# Designing an antibody against a DUF465 protein

The target is a DUF465 domain-containing protein from Comamonas, or possibly one domain of it.

Target sequence: MFPEYRDQIADLRANDRNFSRLYDKHCALDQQVEQLVARKSNDLQLEIERLKKQKLAVKEQIYAMLVNAAPTMALKQYKNYMDQEWRETAAPMAYRTA

The binder is an antibody Fv, with heavy (HC) and light (LC) variable domains.

Starting design: VH: QVQLQQSGAELVRPGTSVKMSCKAAGYTFFLYYMGWIKQRPGHGLEWIGDIDPDDSEANYNEKFKVKATLTADTSSVTAYMQLSSLTSEDSAIYYCTRDFTNSGEYWGQGTLVTVSA VL: DIVMTQSPSSLAMSVGQKVTLSCKSSQSLGNKYLRNTPRAWYQQKPGQSPKMLVYFASKRFSGVPDRFIGSGSGTDFTLTISSVQAEDLADYFCQQGRKDPVTFGAGTKLELK

The site is mostly helical, spanning parts of Asp7 to Gln32 and Gln54 to Pro71, with a loop at Asp16, Arg17 and Asn18. Binder residues carry HC or LC, and unprefixed residues belong to the target. Numbering runs sequentially along each chain, not by an antibody scheme.

Every structure and effect here is computed, not measured. Each candidate is compared with the working design, the best so far, which begins as the starting design.

## Aromatic contacts on both chains

It seems from the prediction that LC F56L/D100S is unfavorable to binding. LC Phe56 lies against Met65, Asn68 and Ala69, while LC Asp100 forms a salt bridge with Arg17. The candidate has no reliable placement, so losing the ring, the charge or both could be responsible.

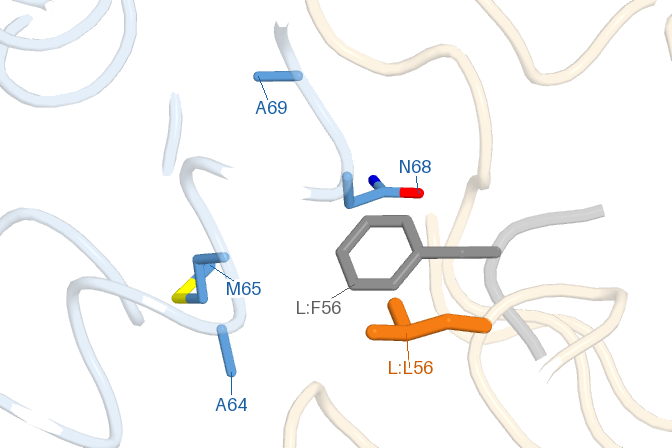
LC F56L beside Met65, Asn68 and Ala69, with the old side chain gray, the new one orange and target residues blue. Here and below, any dashes link polar atoms that lie close in one sampled model; a bond that most other predictions lack is treated as absent in the text.

The short version for HC F30Y with LC Y33E/R35S: likely worse binding, as modelled. Originally HC Phe30 meets Gln54, LC Tyr33 covers Asp7, Gln8 and Asp11, and LC Arg35 makes a backbone hydrogen bond with Ala69. The new pose is uncertain, though glutamate beside two aspartates could be repelled.

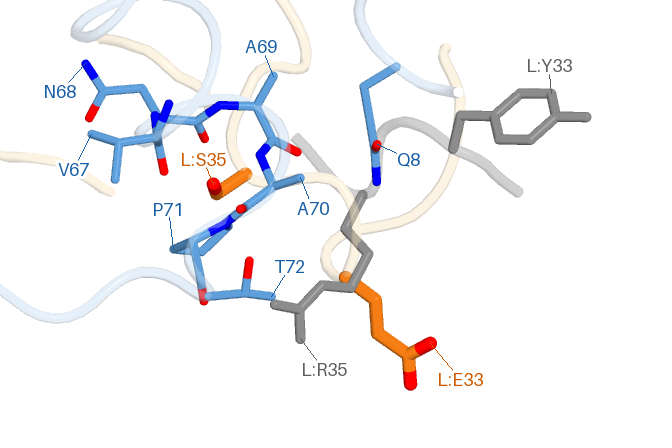
LC Y33E/R35S, laid onto the earlier pose, near Gln8, Ala69 and Pro71.

Applied to this binder, HC F30V/T101H with LC Y33I is predicted to be strongly detrimental. Two rings give way to smaller branched side chains, and polar histidine replaces the threonine touching Met65. With no dependable pose, we cannot apportion the damage.

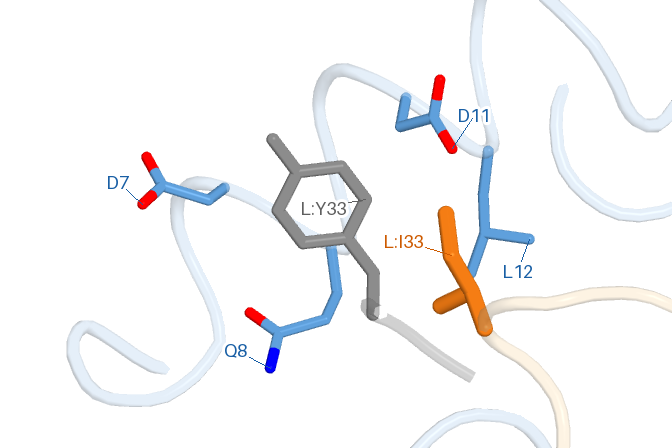
LC Y33I beside Asp7, Gln8, Asp11 and Leu12.

LC F56P alone appears unfavorable to predicted binding. Again the pose is unresolved. Proline probably cannot cover Met65, Asn68 and Ala69 as phenylalanine does, and it may also distort CDR2.

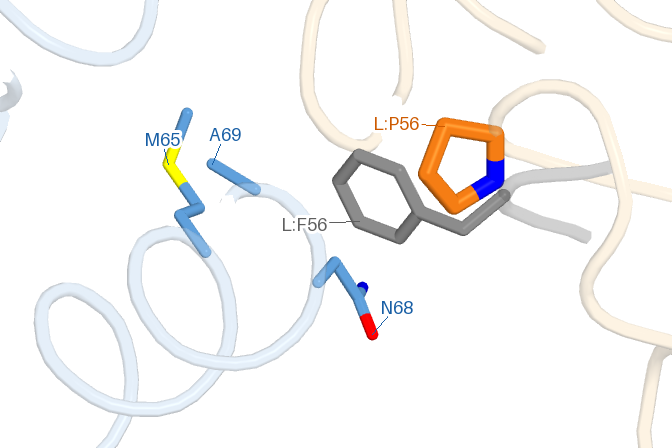
LC F56P beside Met65, Asn68 and Ala69.

For HC L31Y/F100Y, the short version is no expected change in binding. The pose, however, is different: HC position 31 leaves Arg21 and Ala57 for Asn80, and HC position 100 leaves Ala64 and Met65 for Gln77. This says little about tyrosine at the original site, and the starting design stays.

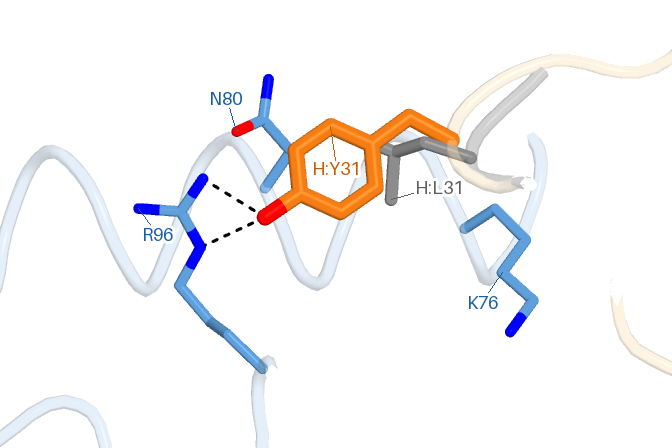
HC L31Y near Lys76, Asn80 and Arg96, with the old binder laid onto the new pose.

## LC CDR1 and the nearby framework

HC Y33F with LC L34V is predicted to benefit binding, and becomes the working design. HC Phe33 keeps the contacts with Asn18 and Arg21 without a hydroxyl. LC Val34 touches Asp11, Leu12 and Ala69, where leucine touched Gln8 and Leu12. HC Phe30 also reaches Lys25, and LC Tyr33 gains a backbone hydrogen bond to Gln8. Valine may nestle better between the helices, but neither substitution is tested alone.

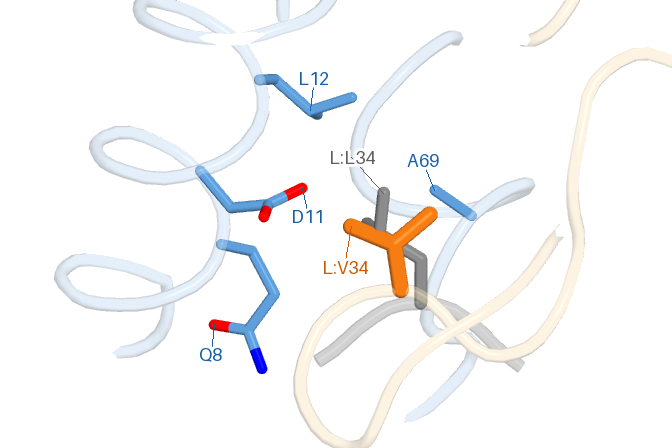
LC L34V among Gln8, Asp11, Leu12 and Ala69.

Placed in the working design, LC Y33F seems inconsequential for predicted binding and is not kept. The ring loses Asp11 but retains Asp7 and the backbone bond to Gln8, suggesting that the hydroxyl adds little.

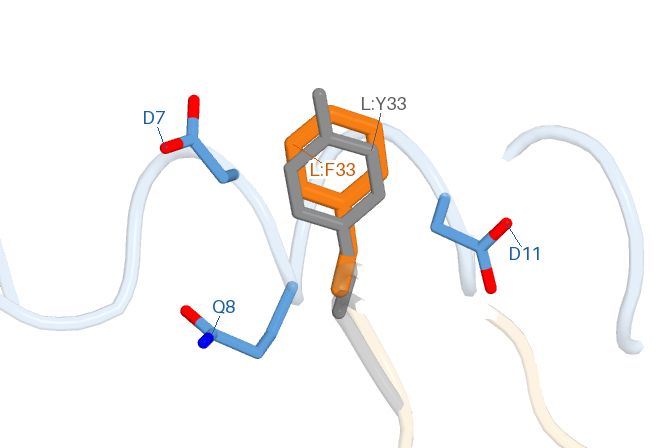
LC Y33F beside Asp7, Gln8 and Asp11.

The computed verdict on LC R35E/P38V: likely no change in binding, so neither is retained. LC position 35 bonds to Ala69 through its backbone, which may explain why reversing its charge is tolerated. LC Val38 grazes Asp16, where proline had no steady contact, while LC Asn36 loses Ala69 and HC Phe30 loses Lys25.

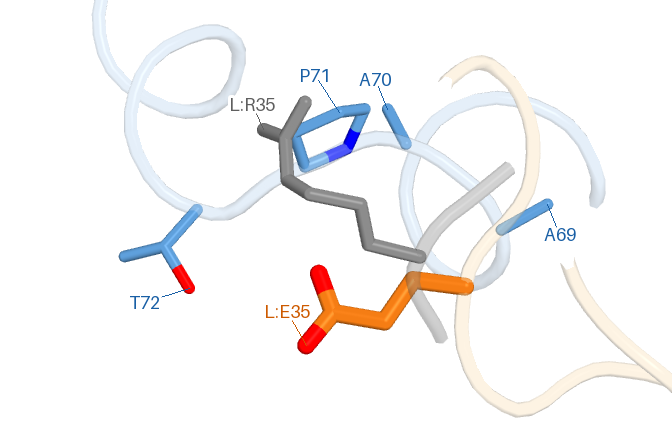
LC R35E beside Ala69, Ala70, Pro71 and Thr72.

Applied to this binder, LC Y55H is predicted to be strongly beneficial and is carried forward. This framework tyrosine only brushes Asn68, and histidine has no lasting target contact. HC Leu31 regains contact with Ala57, but the contacts do not explain so large a gain.

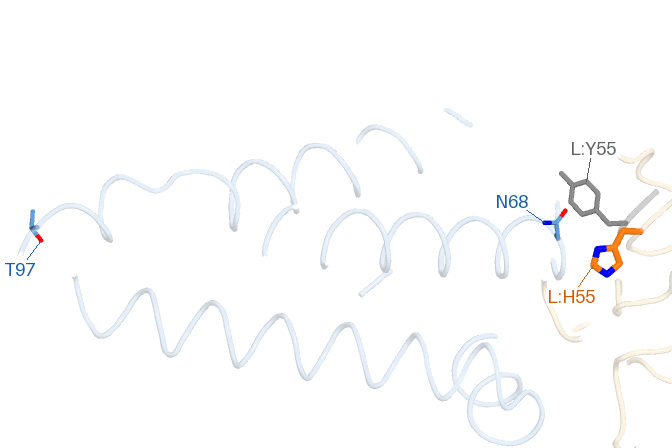
LC Y55H with Asn68 and Thr97.

## HC CDR3 and the helix around Met65

It seems that HC F100Q with LC N36M is very unfavorable to predicted binding. HC Phe100 lies across Gln61, Ala64 and Met65, whereas glutamine only hydrogen-bonds to Gln61. LC Met36 retains Ala69 but loses the asparagine's contact with Pro71 and its bond to the Asn68 backbone. Salt bridges from HC Asp52 and HC Asp55 to Arg21 also vanish. Either exchange, nonpolar to polar or the reverse, could be costly.

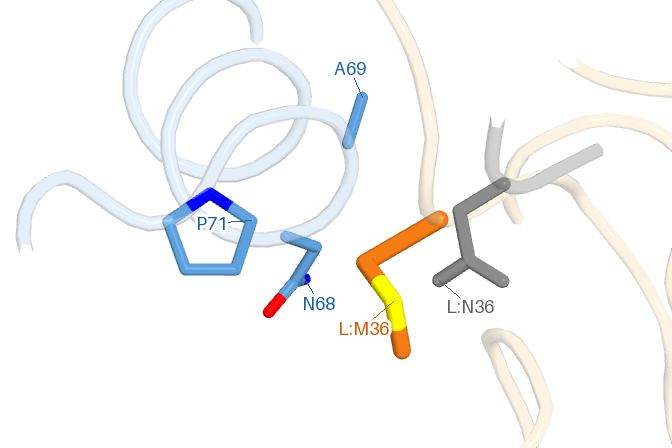
LC N36M beside Asn68, Ala69 and Pro71.

The short version for HC Y32H/T101L: better predicted binding, and both join the working design. HC His32 retains only a trace of the tyrosine's contact with Gln61, but HC Leu101 covers Ala64 as well as Met65, plausibly suiting this nonpolar patch. HC Asn102 now engages Asp16 and Asn18, and HC Asp50 takes over the Arg21 salt bridge from HC Asp52. Credit belongs to the pair.

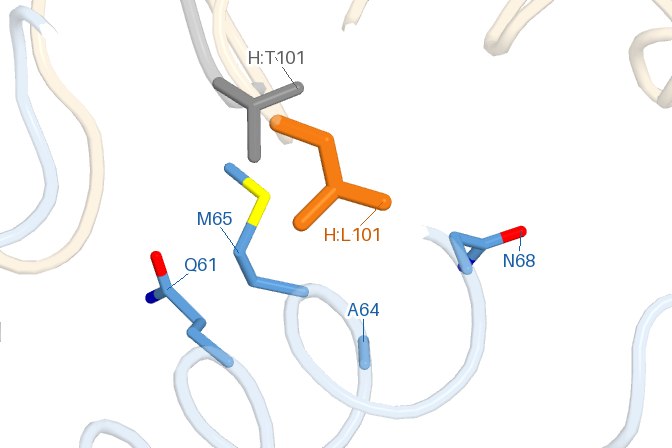
HC T101L near Gln61, Ala64, Met65 and Asn68, with the old binder laid onto the new pose.

HC D50S/L101F is predicted to be neutral for binding and is set aside. Serine reduces salt bridges with Arg17 and Arg21 to a hydrogen bond with Arg17. HC Phe101 keeps Met65 and trades Ala64 for Leu12 and Ala69, while HC Asn102 loses Asp16 and Asn18. Added nonpolar contact may offset the polar losses.

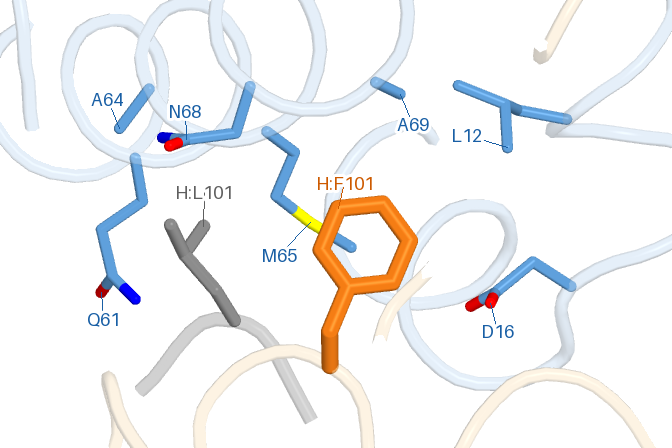
HC L101F among Leu12, Ala64, Met65 and Ala69.

In the working design, LC F56T appears highly unfavorable to predicted binding. Threonine keeps Asn68 but no longer reaches Met65, and HC Leu101 loses Ala64. Alongside the proline result, this suggests that Met65 needs a broad nonpolar partner here.

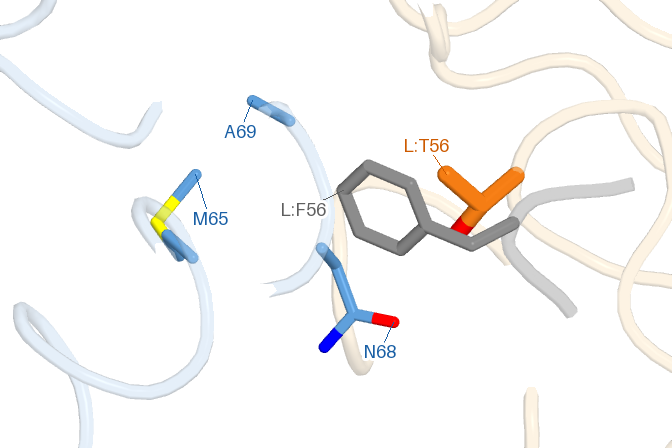
LC F56T beside Met65, Asn68 and Ala69.

## Around Lys25 and the Arg17 loop

In short, HC F30N/L31V/D54W is predicted to bind better, and all three substitutions are carried forward. HC Asn30 keeps the backbone bond to Lys25 but leaves Gln54. HC Val31 picks up Gln54 and a backbone bond to Lys25, retaining Ala57 and Gln61. HC Trp54 gives up a salt bridge with Lys25 and lies along Lys25, Ala28 and Leu29. Lysine's long hydrocarbon stem can suit a ring, and HC Asp52 still pairs with its charge, though the three effects remain inseparable.

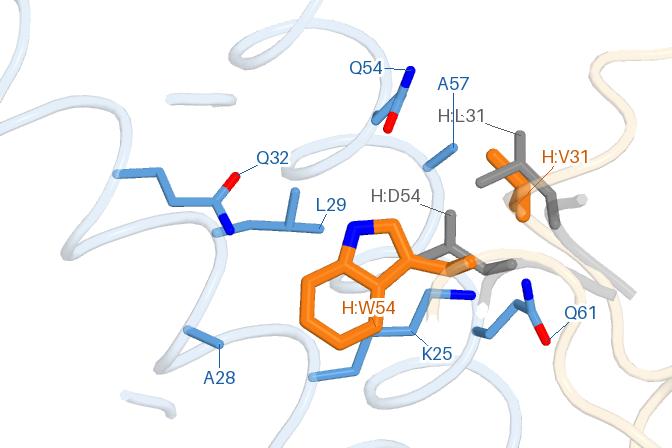
HC L31V/D54W near Lys25, Ala28, Leu29, Gln54 and Ala57.

Applied to this binder, HC L101M/N102I with LC F56E is predicted to be detrimental. HC Met101 keeps Ala64 and Met65 and adds Asn18 and Asn68. However, HC Ile102 cannot make the asparagine's hydrogen bonds to Asp16 and Asn18, and LC Glu56 loses Met65, as threonine did. These losses probably outweigh the additions.

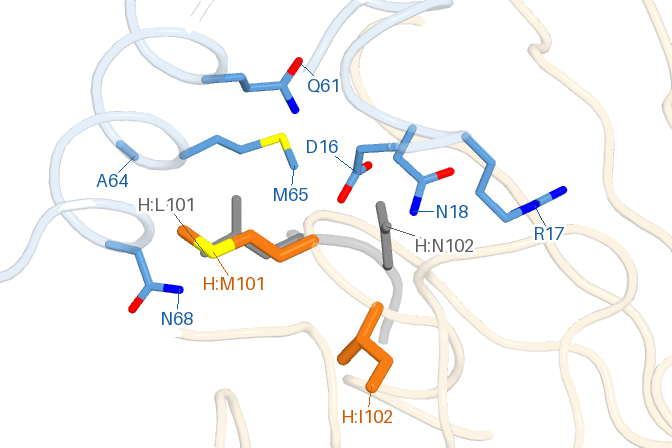
HC L101M/N102I near Asp16, Asn18, Ala64 and Met65.

It seems that HC F100D with LC R98K is strongly unfavorable to predicted binding. LC Lys98 keeps Asn15 and the backbone bond with Arg17, but loses the arginine's salt bridge to Asp11. HC Phe100 only skims Ala64 by now, and aspartate makes no stable contact. The pose shifts, perhaps because of the lost bridge or the new charge near a nonpolar patch.

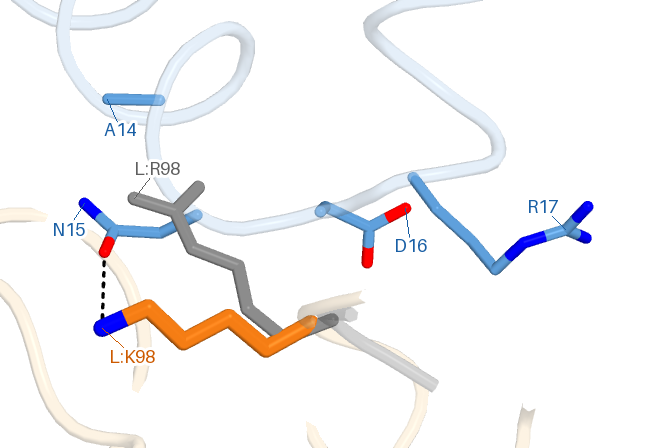
LC R98K near Asn15, Asp16 and Arg17, with the old binder laid onto the new pose.

## The whole interface

The best design combines HC F30N/L31V/Y32H/Y33F/D54W/T101L with LC L34V/Y55H. It is predicted to bind far better than the start, with a confidently modelled interface.

Final design: VH: QVQLQQSGAELVRPGTSVKMSCKAAGYTFNVHFMGWIKQRPGHGLEWIGDIDPWDSEANYNEKFKVKATLTADTSSVTAYMQLSSLTSEDSAIYYCTRDFLNSGEYWGQGTLVTVSA VL: DIVMTQSPSSLAMSVGQKVTLSCKSSQSLGNKYVRNTPRAWYQQKPGQSPKMLVHFASKRFSGVPDRFIGSGSGTDFTLTISSVQAEDLADYFCQQGRKDPVTFGAGTKLELK

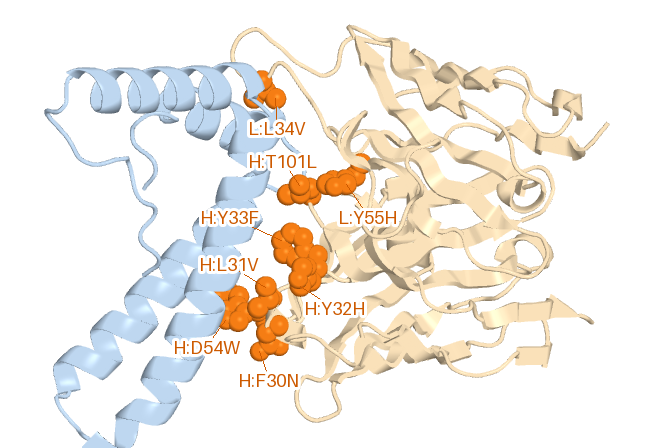
The final complex, target pale blue and binder pale orange, with side chains that differ from the start as orange spheres.

The predictions favor nonpolar cover for the helices: phenylalanine at LC 56 and leucine at HC 101 over Met65, valine at LC 34 against Leu12, and tryptophan at HC 54 along Lys25, Ala28 and Leu29. Valine at HC 31 and aromatic rings at HC 33 and LC 33 extend this cover. Only LC 33 and LC 56 among these are tested singly.

The favored design also matches the polar groups. HC Asp50 and LC Asp100 pair with Arg17, HC Asp50 with Arg21, HC Asp52 with Lys25, and LC Arg98 with Asp11. HC Asn102 hydrogen-bonds to Asp16 and Asn18, and LC Asn36 to the backbone of Asn68 and Ala69. Histidine is favored at LC 55, for reasons the contacts leave open.

Above all, the predictions argue against losing the ring at LC 56. Less certainly, because the substitutions come in groups, they disfavor polar side chains at HC 100, nonaromatic ones at LC 33, and replacing LC Asn36, LC Arg98 or HC Asn102.